# Fitting a nanobody to the surface of ThiS

How can one binder suit a surface that mixes greasy side chains with charges of both signs? This site on the thiamine biosynthesis protein ThiS, from Gammaproteobacteria, sets leucine, phenylalanine and proline among arginine, lysine and acidic residues. Covering nonpolar surface is generally favorable, but burying a charge without a partner is costly.

The target sequence is: MDDDHKITVSVNNENKICSAKKALSEQLIQWGFEAGKVAVAVNEGFVPRSQYQHYCLQEGDKVDVLAPVQGG

The starting nanobody is: EVQLVESGGGLVQPGGSLRLSCAASGFTLSDDDDIGWVRRAPGKGEELVAYLFLSYGATWYADSVKGRFTISADISKNTAYLQMNSLRVEDTAVYYCARVFYDEDTGIAEEYWGQGTLVTVSS

This is the structural model for those sequences.
Amino acid sequence: MDDDHKITVSVNNENKICSAKKALSEQLIQWGFEAGKVAVAVNEGFVPRSQYQHYCLQEGDKVDVLAPVQGG
Amino acid sequence: EVQLVESGGGLVQPGGSLRLSCAASGFTLSDDDDIGWVRRAPGKGEELVAYLFLSYGATWYADSVKGRFTISADISKNTAYLQMNSLRVEDTAVYYCARVFYDEDTGIAEEYWGQGTLVTVSS
């Protein structure tokens, strides 16, 4: 486990620890979302799906994942 | 050519209401589309205020507008709406409608934006 890259972000108002080195596309999978079926806002800013693979989170980011019907 | 045209903005007093419209042309709104309303206040970045998943009929609202704003769409009129009630000075912004299309074959979402409509909330 690489603690030098760990950050804490808020995901749907719950704190989660994740790696600052992983793109949002990988983070979404780790959190149990289907990246193609969600919408994301970071710090209230809309993040287009086309940018998920390039978008890296920072310490303290507020992430809202909009996933209306993800079933488990 | 895909176009979105917002209307319904204007000057309103705090506590007032406005309904924004987002008329689509060059395509027909369908279950494959999502609709978002994004606002930009002077000196600030873009804020996603409301989102509608047409395939499921599900809605999402930012905490700052929850309970006051309602997103909807009328497919027969090819138009999406944002009903804004109990308006506050901090709601002052240019409001943009976004169409989010997801191509299942490529896995790529595309975003189309309108030109924006100004909402000014001032006493």

All structures and effects on binding here come from computation rather than experiment. Each mutant is built on the baseline, the best design so far, and compared with it. Swaps are always in the binder, and numbering runs sequentially along each chain, without an antibody numbering scheme.

## 1. Positions 53 and 107

Binder F53, in CDR2, rests against target L66 and P68, while G107, in CDR3, has no steady partner. What follows from F to N at position 53 with G to W at position 107?

The mutant ranks far worse and cannot be placed reliably on the target. Losing a nonpolar ring is a plausible cause, but the added tryptophan could also contribute.

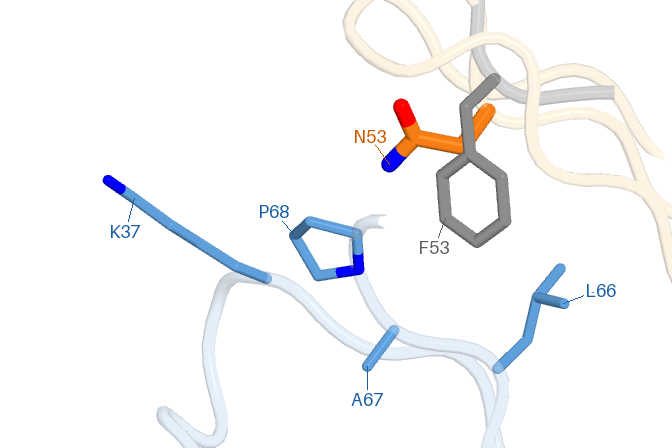
F to N at position 53, with the old side chain gray, the new one orange, and target K37, L66, A67 and P68 blue. Here and below, any dashes link polar atoms that lie close in one sampled model; some don't hold up in repeat predictions, and the text doesn't count them.

## 2. Position 51

Binder Y51, in CDR2, lies against the target's strand residues A39 and L66. What does Y to M at position 51 do?

Predicted affinity falls steeply, and no dependable binding geometry emerges. Methionine is nonpolar but flexible, which suggests that greasiness alone cannot replace tyrosine's flat ring.

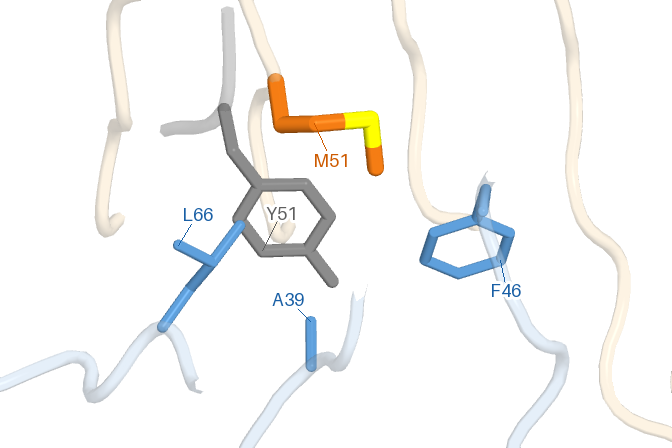
Y to M at position 51, beside target A39, F46 and L66.

## 3. Positions 51 and 111

Binder Y51 meets target A39 and L66, and E111, in CDR3, meets target P48. How does Y to T at position 51 fare with E to K at position 111?

Predicted binding is greatly reduced, leaving the arrangement uncertain. Either the shortened side chain or the reversed charge could be responsible.

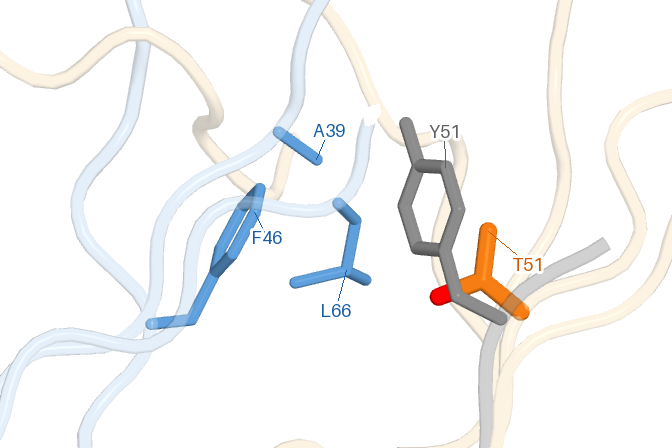
Y to T at position 51, laid onto the earlier design's pose near target A39, F46 and L66.

## 4. Position 53

The ring of binder F53 covers target L66 and P68. What happens with F to I at position 53?

The mutant ranks worse, with no trustworthy placement. Isoleucine keeps the nonpolar character, but its branched shape probably covers this patch less well.

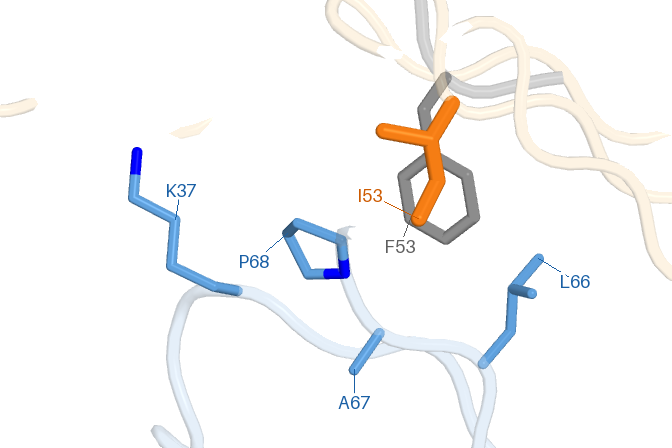
F to I at position 53, near target K37, L66, A67 and P68.

## 5. Position 107

Binder G107 makes no lasting contact with the target. What is the effect of G to E at position 107?

Predicted binding is essentially unchanged, and the swap is not kept. Glutamate finds no steady partner either, so its charge probably stays in water.

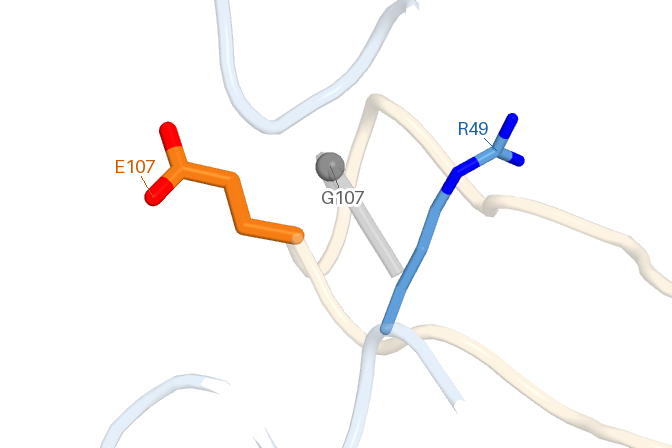
G to E at position 107, with target R49.

## 6. Position 111

Binder E111 sits against target P48. How does E to V at position 111 compare?

Predicted affinity falls, and the new contacts cannot be assigned with confidence. Valine might seem a natural neighbor for proline, but glutamate's reach or polarity apparently matters here.

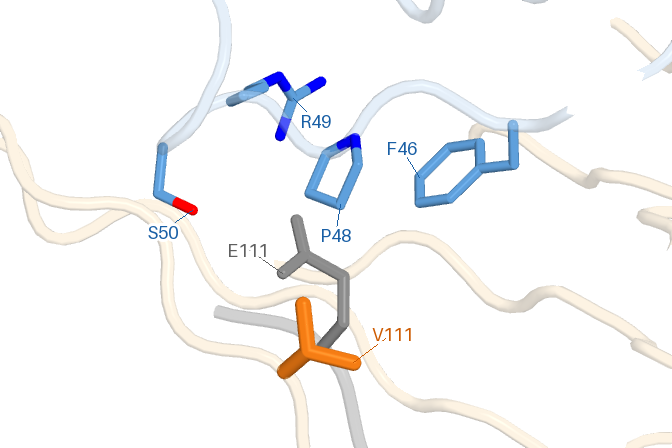
E to V at position 111, near target F46, P48, R49 and S50.

## 7. Position 100

Binder V100, in CDR3, only grazes target F46. What comes of V to E at position 100?

Predicted affinity rises, and this mutant becomes the baseline. E100 lies against target F46 and R49, forming a salt bridge with R49 and a hydrogen bond to its backbone. Binder E46 also gains a backbone hydrogen bond with target F46. Glutamate likely fits because its carbon stem covers nonpolar surface while its charged tip finds partners.

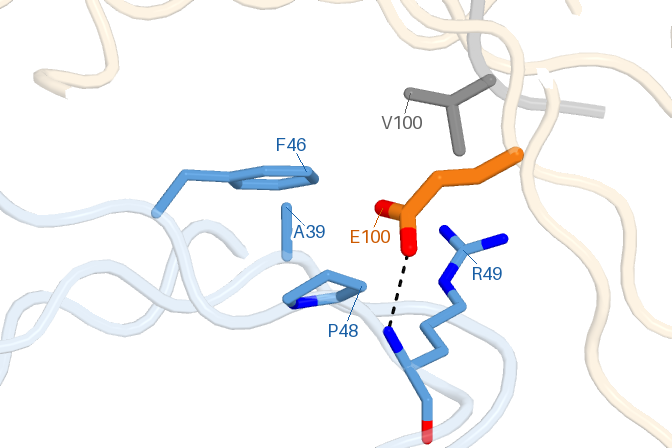
V to E at position 100, among target A39, F46, P48 and R49.

## 8. Position 101

Next along CDR3, F101 makes only glancing contact with target R49. Where does F to T at position 101 rank?

It ranks better and is carried forward with E100. Threonine also just brushes target R49, so the contacts do not explain the gain. An effect on the loop's shape is one possibility.

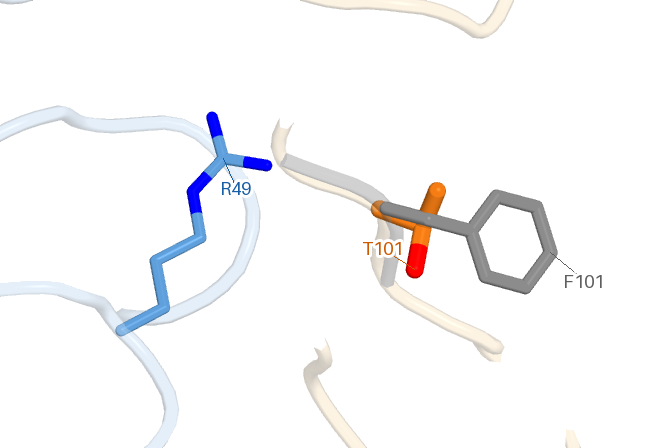
F to T at position 101, with target R49.

## 9. Position 51

Binder Y51 still covers target A39 and L66. What does Y to E at position 51 bring?

Predicted binding is sharply reduced, with no well-defined complex. A charge is probably a poor match for this nonpolar patch, and glutamate, like methionine and threonine, lacks the ring.

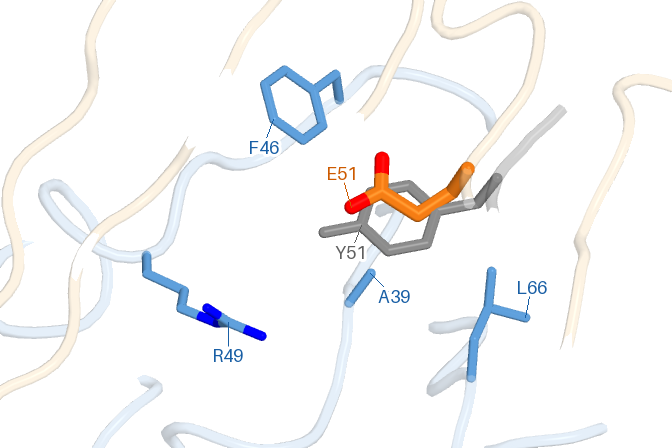
Y to E at position 51, near target A39, F46, R49 and L66.

## 10. Position 53

In this baseline, binder F53 touches target V38, L66, A67 and P68. What follows from F to V at position 53?

The mutant ranks far worse. Valine reaches only target L66, and contacts shift elsewhere. Binder Y51 leaves target L66, binder L48 leaves target A41, and binder E46 loses its backbone bond to target F46. Meanwhile, binder A58 picks up target L66, and binder W60 picks up target A41 and E44. The smaller side chain seems to let the nanobody settle into a poorer fit.

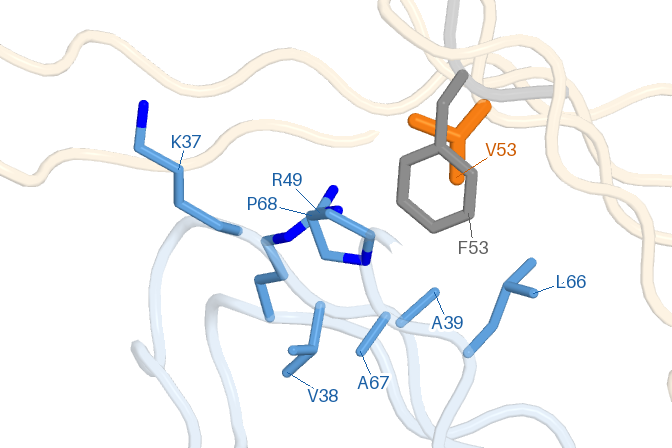
F to V at position 53, with target residues including V38, L66, A67 and P68.

## 11. Position 53

Binder F53 again starts against target V38, L66, A67 and P68. How does F to E at position 53 fare?

Predicted affinity falls a long way, and the binder's position becomes uncertain. These nonpolar side chains probably offer nothing to repay stripping water from a carboxylate.

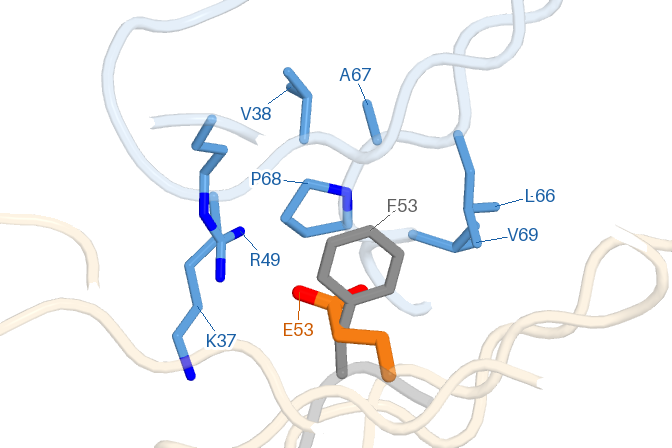
F to E at position 53, with target residues including V38, L66, A67 and P68.

## 12. Positions 56 and 58

In CDR2, Y56 contacts target P68 and Q70, while A58 contacts target P68. What happens with Y to S at position 56 and A to M at position 58?

Predicted binding is improved, and both swaps join the baseline. S56 forms a hydrogen bond to the backbone of target P68, and M58 lies along target P68 and Q70. Methionine may take over tyrosine's packing while serine adds a polar link, though neither swap is tested alone.

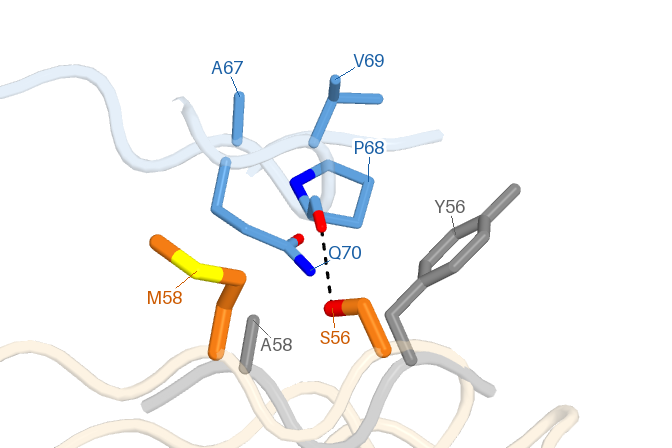
Y to S at position 56 and A to M at position 58, beside target A67, P68, V69 and Q70.

## 13. Positions 51 and 53

Binder Y51 touches target A39 and L66, and binder F53 touches target V38, L66, A67 and P68. What results from Y to T at position 51 with F to M at position 53?

This mutant ranks far worse and has no reliable docked arrangement. Removing both rings probably leaves the patch around target L66 poorly covered, but each swap's share is unknown.

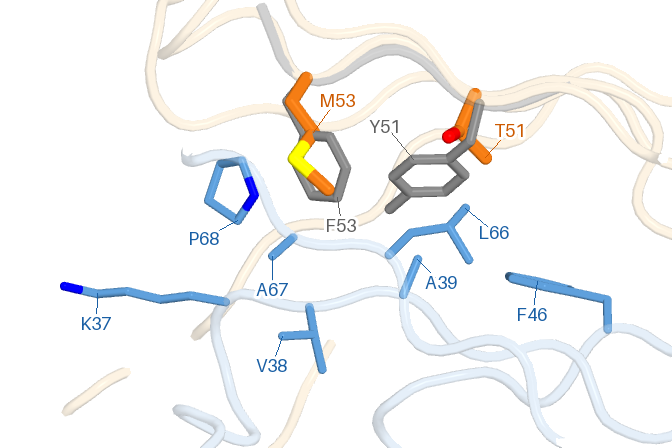
Y to T at position 51 and F to M at position 53, laid onto the earlier design's pose near target V38, A39, L66 and P68.

## 14. Position 111

Binder E111 now touches target P48 and hydrogen bonds to target S50. What does E to R at position 111 do?

Predicted binding is greatly reduced. Arginine lies against target F46 and P48 but lacks the bond to S50. Target F46 loses binder W113 and gains binder Y51, while binder L48 loses target A41. The longer, positive side chain likely disturbs nearby packing as well as forfeiting a bond that valine could not make either.

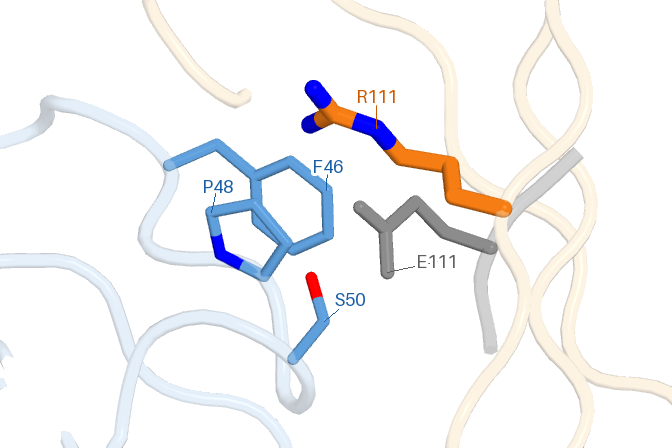
E to R at position 111, beside target F46, P48 and S50.

## 15. Position 102

Binder Y102, in CDR3, rests on target G36. How does Y to E at position 102 compare?

Predicted affinity falls. Glutamate makes no steady contact, and binder E104 loses its salt bridge with target K37. The ring may help hold this stretch of CDR3 against the target's loop.

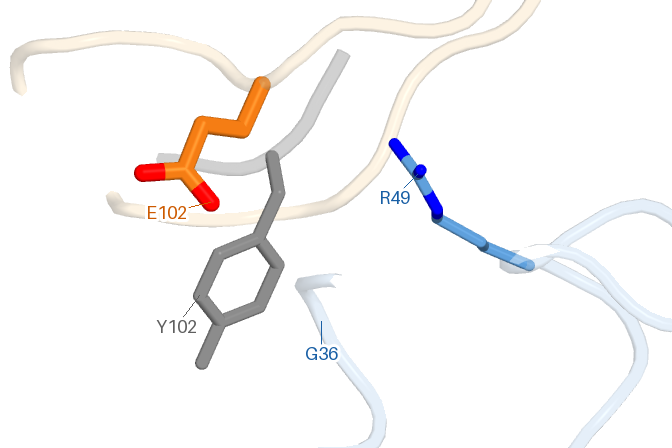
Y to E at position 102, near target G36 and R49.

## 16. Positions 53 and 100

Binder F53 covers target V38, L66, A67 and P68, while binder E100 touches target F46 and pairs with target R49. What comes of F to Y at position 53 with E to Y at position 100?

The mutant ranks far worse, and its contacts are uncertain. Tyrosine cannot keep the salt bridge, and the added hydroxyl at position 53 may suit its nonpolar surroundings poorly. Either could account for the loss.

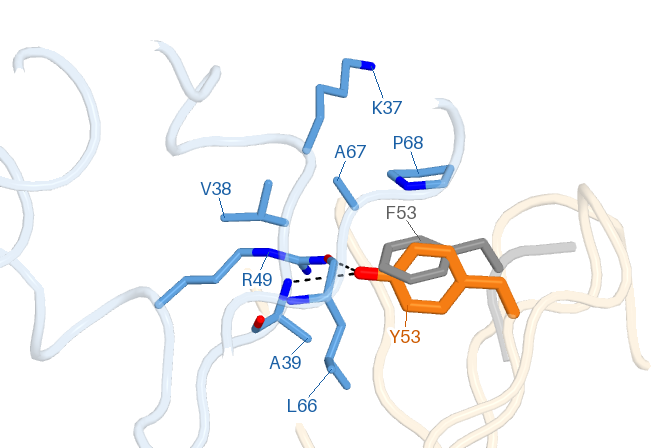
F to Y at position 53, with target residues including V38, L66, A67 and P68.

## 17. Positions 56 and 101

Binder S56 bonds to the backbone of target P68, and binder T101 skims target R49. What follows from S to L at position 56 with T to Y at position 101?

Predicted affinity falls sharply. Leucine touches target P68 without the hydrogen bond, tyrosine still only skims target R49, and binder F53 loses target A67. The missing bond may matter, as may the return of a ring at position 101, but their effects cannot be separated.

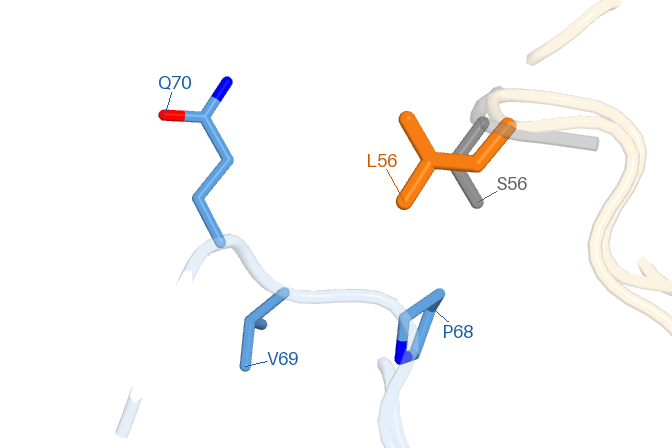
S to L at position 56, beside target P68, V69 and Q70.

## What the predictions favor

The best design is mutant 12, which ranks far better than the start and has a moderately confident predicted interface. It carries Y to S at position 56, A to M at position 58, V to E at position 100 and F to T at position 101.

Its sequence is: EVQLVESGGGLVQPGGSLRLSCAASGFTLSDDDDIGWVRRAPGKGEELVAYLFLSSGMTWYADSVKGRFTISADISKNTAYLQMNSLRVEDTAVYYCARETYDEDTGIAEEYWGQGTLVTVSS

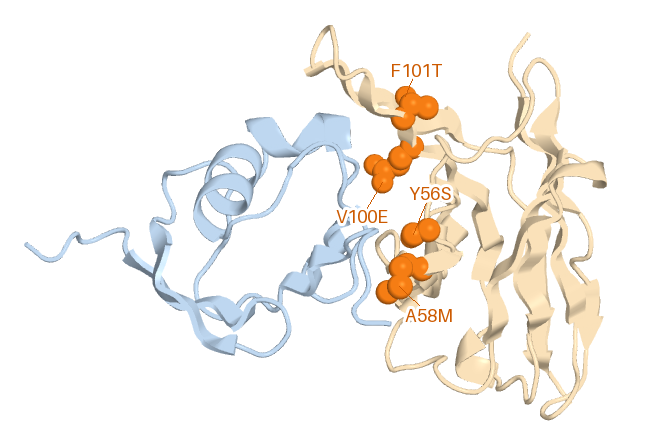
The final complex, with the target pale blue, the binder pale orange and the side chains that differ from the start as orange spheres.

The predictions favor an aromatic center, with binder Y51 and F53 covering the nonpolar patch around target L66. Beside it, binder S56 and M58 together suit the target loop at P68 and Q70. Framework residues L48, W60 and W113 add packing, though no swap tests them.

In CDR3, the predictions favor glutamate at position 100 for target R49, glutamate at 111 for target S50, tyrosine at 102 against target G36, and threonine over phenylalanine at 101. They argue against smaller or charged replacements for the rings at 51 and 53, and against valine or arginine at 111. Added negative charge improves predicted binding only where it meets a specific partner.